# Shaping a minibinder against an Armatimonas protein

A glutamate sits among the leucines of a long helical surface, offering both a charge to pair with and a carbon stem to lean against. It belongs to our target, a putative nuclease with a TOPRIM domain from Armatimonas.

Here is the target: MNATQTRRFQDLHLRHVQGEVLSADDFAFYQTTLAELDAQELSEVRAHQGGVELRIQELEAELSRLQERGSQLREQLSQLRQAPQVHTA

And here is our starting binder, with 63 residues and two helices: QPPYSIFIIRLYLEEFKASEKALKENPSEETLEAALKLNDIVTKMMKEYIKTRKEELEELKKE

Predicted structure:
Amino acid sequence: MNATQTRRFQDLHLRHVQGEVLSADDFAFYQTTLAELDAQELSEVRAHQGGVELRIQELEAELSRLQERGSQLREQLSQLRQAPQVHTA
Amino acid sequence: QPPYSIFIIRLYLEEFKASEKALKENPSEETLEAALKLNDIVTKMMKEYIKTRKEELEELKKE
Repeated sequence: MNATQTRRFQDLHLRHVQGEVLSADDFAFYQTTLAELDAQELSEVRAHQGGVELRIQELEAELSRLQERGSQLREQLSQLRQAPQVHTA
Repeated sequence: QPPYSIFIIRLYLEEFKASEKALKENPSEETLEAALKLNDIVTKMMKEYIKTRKEELEELKKE
């Protein structure tokens, strides 16, 4: 993917995340580019011995951090609501 | 059920991080609920992605 295509993807990515409805042509380019980037990342990970295992370990660490943060958010929400009933996450 | 693209998961991670910033700037039930909802979405997506990749890895090892 060349520099022009990279900038177009980054622009569409930002607009999409901000909730903008993309045109059919822009959305098709965006989806195609996502598929290409995903395929390229998998190829690069698979090119290294043990690369898939390492990527899984990295993702599991990120998942653990997300789960910890989720527990904190649930507790904060429960405390904010100050319900007379017991609320569990 | 198809695995989620890692780039879609990264998109939701960025949205979650933005919701965390909004929560810090304006602590409220609304911002807290928004952050928790995004956390649940991305956590679920990441679990499914990891599960799928582990299953694929185990299938390759049978050879």

Every structure and binding effect we discuss is computed, not measured. A script makes each variant from the parent sequence, the best design so far, and substitutions carry forward only when a variant becomes the parent. Substituted residues are always the binder's, and the partners they touch are the target's.

## Along the binder's helices

We begin with L38W/V42A/K61R. L38 has no stable partner, V42 rests on target L66, and K61 grazes target E53. Predicted binding is unchanged. The tryptophan reaches target L14 and Q18 while the alanine nearly loses L66, so gain and loss may cancel.

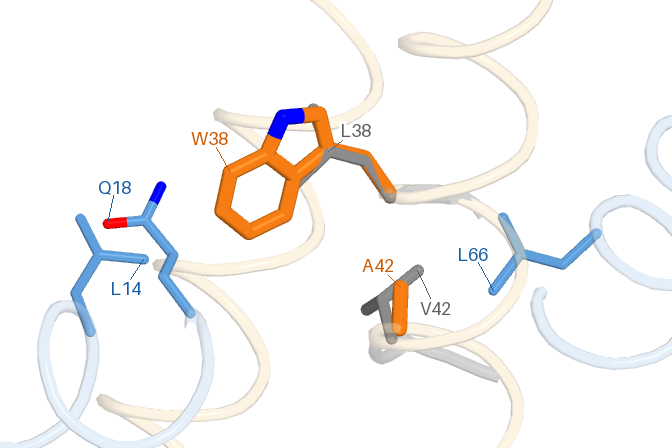
L38W and V42A near target L14, Q18 and L66, with old side chains gray, new ones orange and target residues blue. Each close-up shows one of several predicted models, with close polar atoms joined by dashes; the text counts only contacts that most of the models share.

F7Y/I8L/L36I changes residues lying against target L37, L34 and the L73/R74 pair, respectively. The set is predicted to be neutral. Each similar side chain keeps its partners, and the isoleucine adds target L77 without evident benefit.

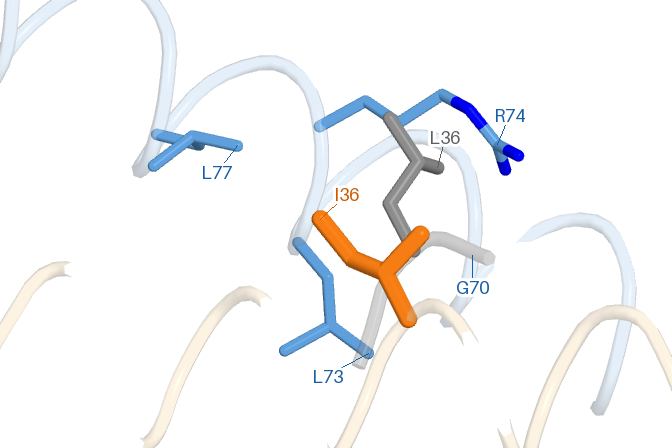
L36I beside target G70, L73, R74 and L77.

In S5L/L11I/D40S, the original S5 skims target L34 and D38, L11 meets H13 and V17, and D40 brushes R74. Predicted affinity holds level. The leucine covers target L37, D38 and E41, but the isoleucine trades its predecessor's partners for Q10, perhaps offsetting that gain.

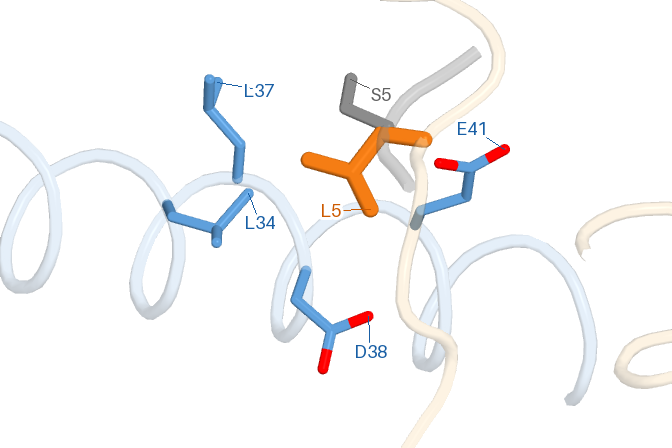
S5L beside target L34, L37, D38 and E41.

Next comes F7M/E20M/L23R. F7 touches target L37, E20 forms a salt bridge with R69, and L23 grazes R69 and L73. The modelled interface is about as good as before. The methionines find target T6 and L73, and the arginine hydrogen-bonds to Q76, possibly compensating for the lost bridge.

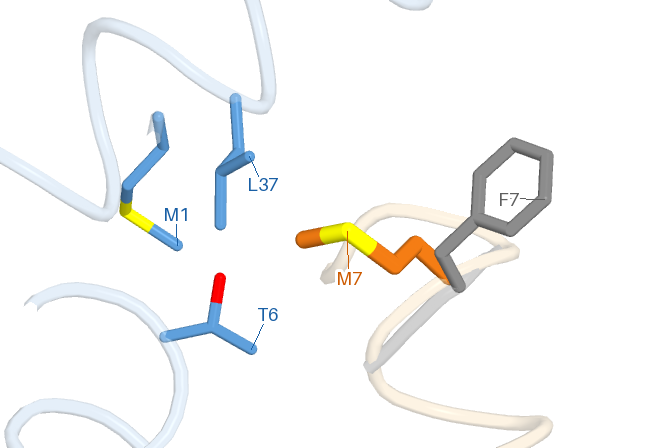
F7M with target M1, T6 and L37.

## The two ends of the site

Now consider F7E/Y12D/L60I. F7 leans on target L37, while Y12 and L60 have no lasting contacts. The modelled interface improves greatly, and this becomes the parent sequence. Binder D12 hydrogen-bonds to target H13, I60 settles against V45 and R46, and E7 has no regular partner. Binder K37 also gains a hydrogen bond to the backbone of target Q18. A short carboxylate suits histidine and a branched hydrocarbon suits valine, so both may help, though no substitution is tested alone.

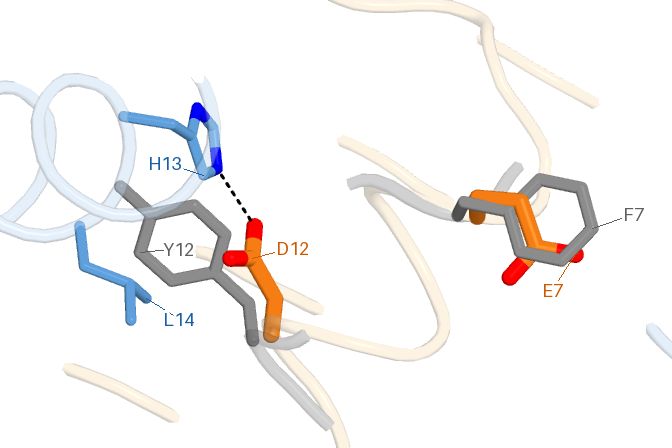
Y12D and F7E with target H13 and L14.

Y4L/L32W/K37L alters that lysine, along with Y4, which rests on target D38, and L32, which meets L73, Q76 and L77. Predicted affinity is lower. The tryptophan hydrogen-bonds to target Q76 but leaves both leucines, position 4 loosens, and the Q18 bond disappears. The new bond probably cannot repay those losses.

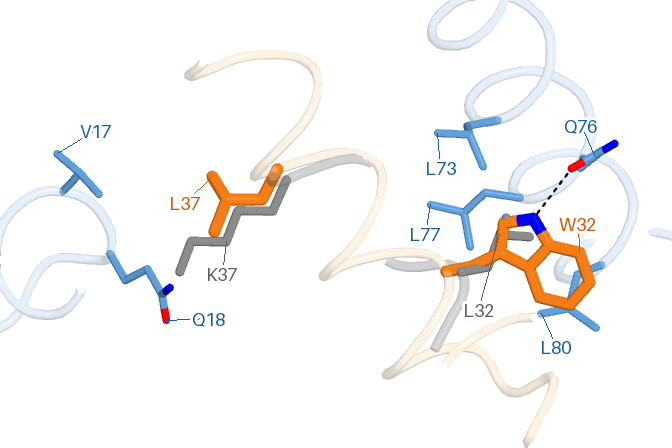
L32W and K37L with target V17, Q18, L73, Q76 and L77.

## Around the target's acidic patch

Take L36Y/Y49D/E63Q. L36 touches target L73 and R74, Y49 hydrogen-bonds to E41 and R55 while covering L59, and E63 pairs with R46. Predicted binding is sharply reduced. Position 36 keeps its partners, but the aspartate retains only target L59, and the R46 bridge is gone. Aspartate seems too short to replace tyrosine, and target E41 may repel it.

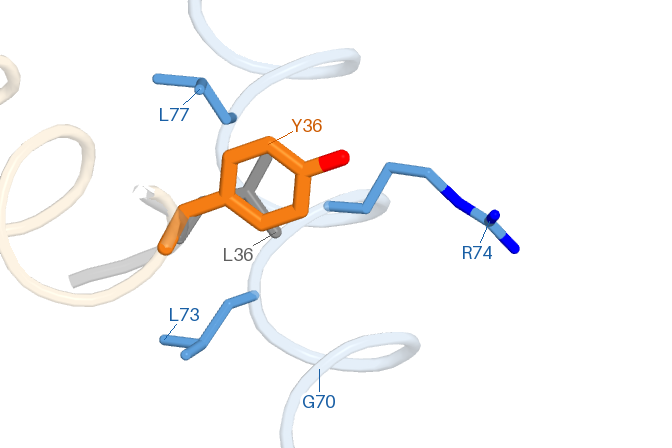
L36Y beside target G70, L73, R74 and L77.

With Y4K/R53K/K61L, we change the tyrosine on target D38 and two salt bridges, binder R53 to target D38 and binder K61 to target E53. The combination is computed to be unfavorable. Binder K53 lies against target E41, V45 and I56, but both bridges vanish and K4 makes only glancing contact. Keeping the charge at position 53 apparently does not preserve arginine's geometry.

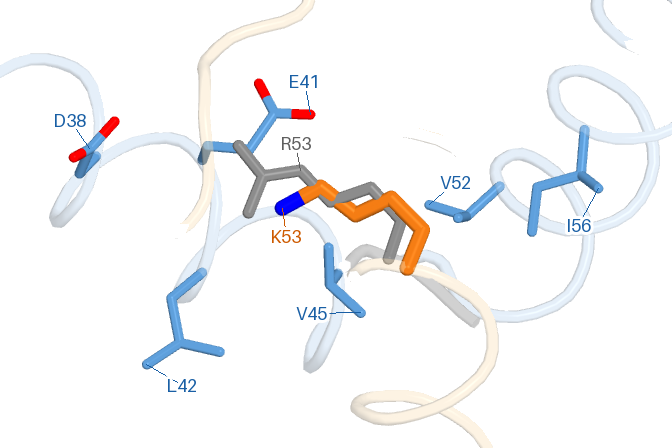
R53K among target D38, E41, V45 and I56.

Y4K/I6Q/L13H again replaces the tyrosine on target D38. I6 touches target R55 and L59, its backbone bonding to E41, and L13 meets L66. The modelled interface deteriorates. The histidine hydrogen-bonds to target E62, but positions 4 and 6 disengage, suggesting that polar groups serve poorly against these leucines.

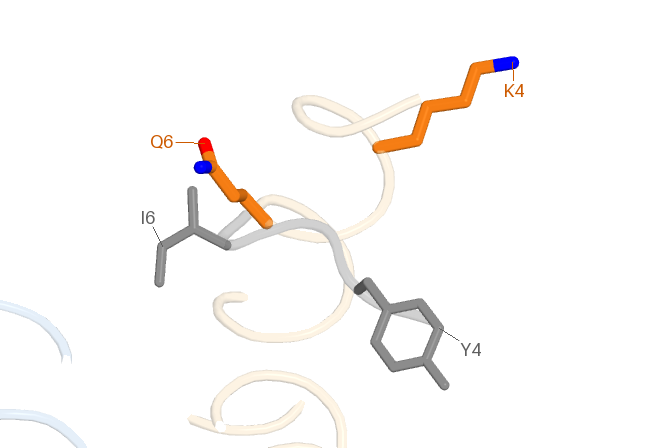
I6Q and Y4K, with no target residue near enough to draw.

In S5Q/E56L/E63D, the outgoing S5 touches target L37, E56 lies on L42 near the like-charged D38, and E63 pairs with R46. Predicted affinity is much lower. The glutamine bonds to the backbone of target L37 and the leucine adds V45, yet the R46 bridge breaks and binder Y49 loses target R55. Aspartate may lack the reach needed at position 63.

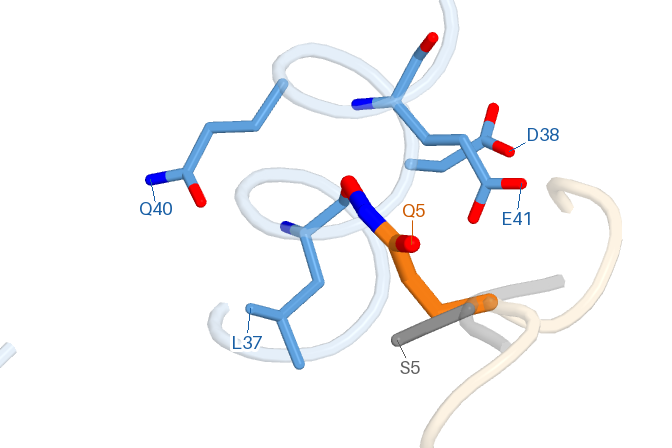
S5Q beside target L37, D38, Q40 and E41.

What about Y4K/L36I/E56A? The original residues contact target D38, the L73/R74 pair and L42, respectively. This is predicted to be strongly deleterious. The isoleucine adds target L77, as in an earlier neutral variant, so suspicion falls on the loosened positions 4 and 56. Binder K37 also lets go of target Q18.

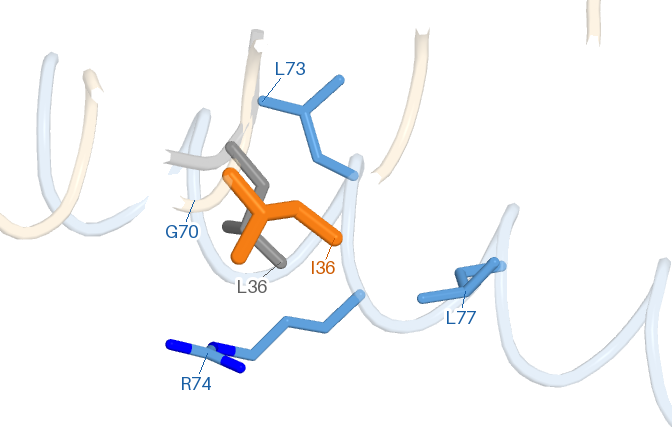
L36I with target G70, L73, R74 and L77.

## The target's leucine stripe and its neighbors

S5K/L13E/N39V replaces S5 on target L37, L13 on L66, and N39, which hydrogen-bonds to the L66 backbone. The modelled interface deteriorates badly. Valine touches target L66 but cannot make that bond, neither new charged residue finds a partner, and binder I6 loses its hold. Placing a carboxylate by a leucine is probably part of the cost.

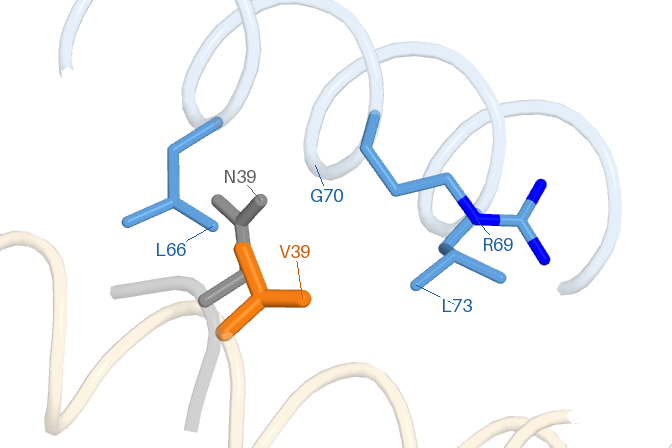
N39V beside target L66, R69, G70 and L73.

I6A/Y49D/E63D shortens two residues that share target E41, R55 and L59, plus the glutamate paired with R46. Predicted binding is greatly reduced. Alanine keeps only the backbone bond, binder D49 just grazes target L59, and D63 makes no bridge. All three likely fall short of their partners.

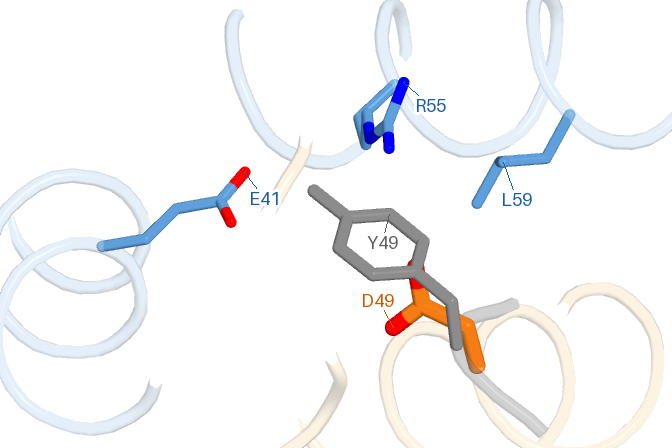
Y49D with target E41, R55 and L59.

We turn to Y4I/I8R/M46L. Y4 meets target D38, I8 nestles among F9, H13 and L37, and M46 spans L59, E62, L63 and L66. The result is computed to be highly unfavorable. Position 4 detaches, the arginine keeps only target H13, and the leucine misses L66. Thinner hydrophobic coverage is a plausible cause.

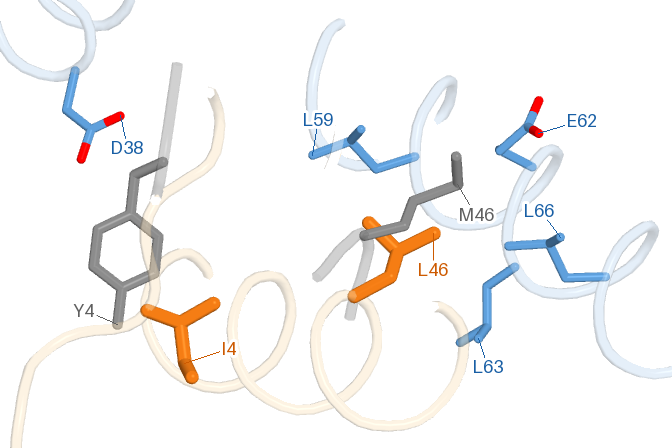
M46L and Y4I with target D38, L59, E62, L63 and L66.

For K37I/Y49R/E63R, recall that K37 bonds to target Q18, Y49 to E41 and R55, and E63 to R46. Predicted affinity is far lower. Binder R49 forms a salt bridge with target E41 but gives up the tyrosine's packing, and the other two positions lose their partners. One charge pair seems a poor exchange.

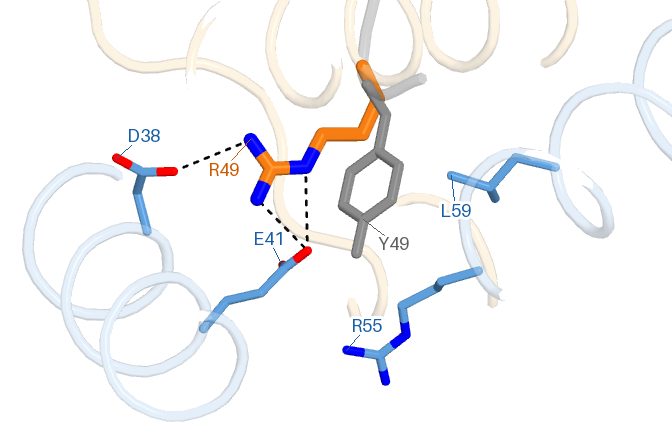
Y49R among target D38, E41, R55 and L59.

## Near the binder's termini

P3I/I8L/I60E changes a proline grazing target L34, the isoleucine among F9, H13 and L37, and the one on V45 and R46. Together they are predicted to be severely deleterious. Position 3 stays peripheral, the leucine loses target L37, and the glutamate only brushes R46. Hydrophobic fit may matter more at position 60 than a complementary charge.

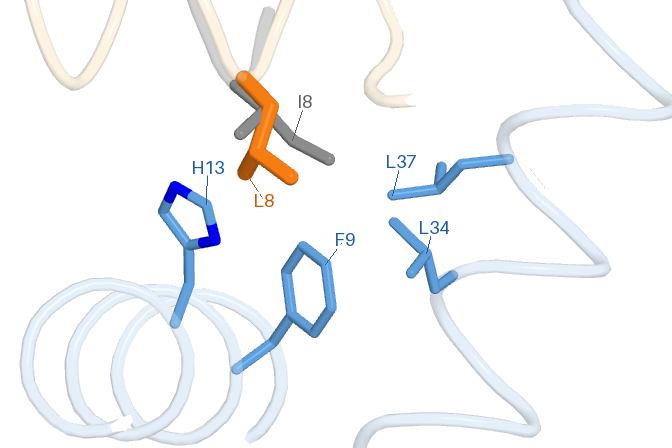
I8L beside target F9, H13, L34 and L37.

In S5M/L38F/R53L, the parent's S5 touches target L37, L38 touches Q18, and R53 bridges to D38 while lying against E41 and I56. Predicted binding is reduced. Phenylalanine keeps target Q18, methionine makes little contact, and leucine meets V52 and I56. The missing bridge may contribute, as may contacts lost by binder I6.

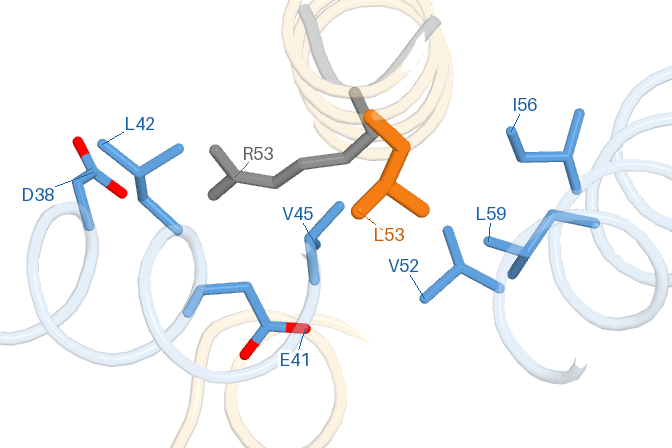
R53L among target D38, E41, V52 and I56.

P3M/S5D/E20H replaces the proline near target L34, the serine on L37 and the glutamate bridging to R69. Predicted binding is improved, and this becomes the parent sequence. The methionine's backbone hydrogen-bonds to target D38, the aspartate lies against L37 and E41, and the histidine stays on R69 without a bridge. Removing proline frees a backbone amide, which may help. Still, a bridge is lost and like charges approach, so the contacts explain the gain only partly.

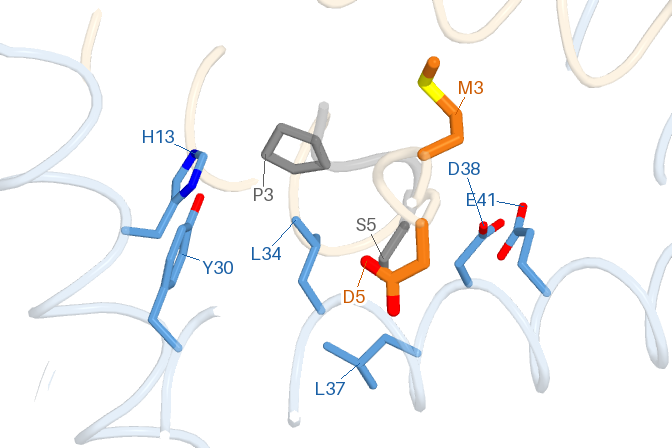
S5D and P3M with target L34, L37, D38 and E41.

## The whole interface

That variant is our best design, carrying P3M/S5D/F7E/Y12D/E20H/L60I. Its interface is modelled with confidence, and its predicted binding is greatly improved over the start.

Its sequence is: QPMYDIEIIRLDLEEFKASHKALKENPSEETLEAALKLNDIVTKMMKEYIKTRKEELEEIKKE

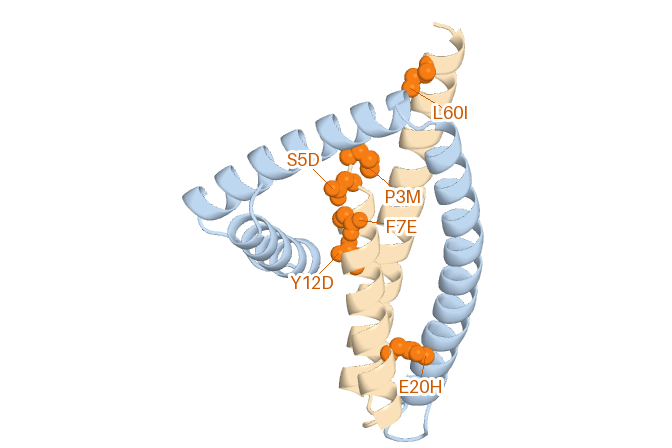
The final complex, with the target pale blue, the binder pale orange and side chains that differ from the start as orange spheres.

So what does this target want? Because substitutions come in groups, each preference is an inference. The predictions favor hydrophobic side chains at binder positions 6, 13, 32 and 46 along the target's leucines, and isoleucines at 8 and 60 against target F9 and V45. They favor well-placed hydrogen bonds from binder D12 to target H13, K37 to Q18, N39 to L66, and Y49 to E41 and R55. They also favor keeping binder Y4 and E56, a backbone free to bond at position 3, and long charged residues at 53 and 63 to reach target D38 and R46.

The predictions disfavor shortening those long side chains, putting charges in place of hydrophobic contacts, and trading an established network for a single new bond.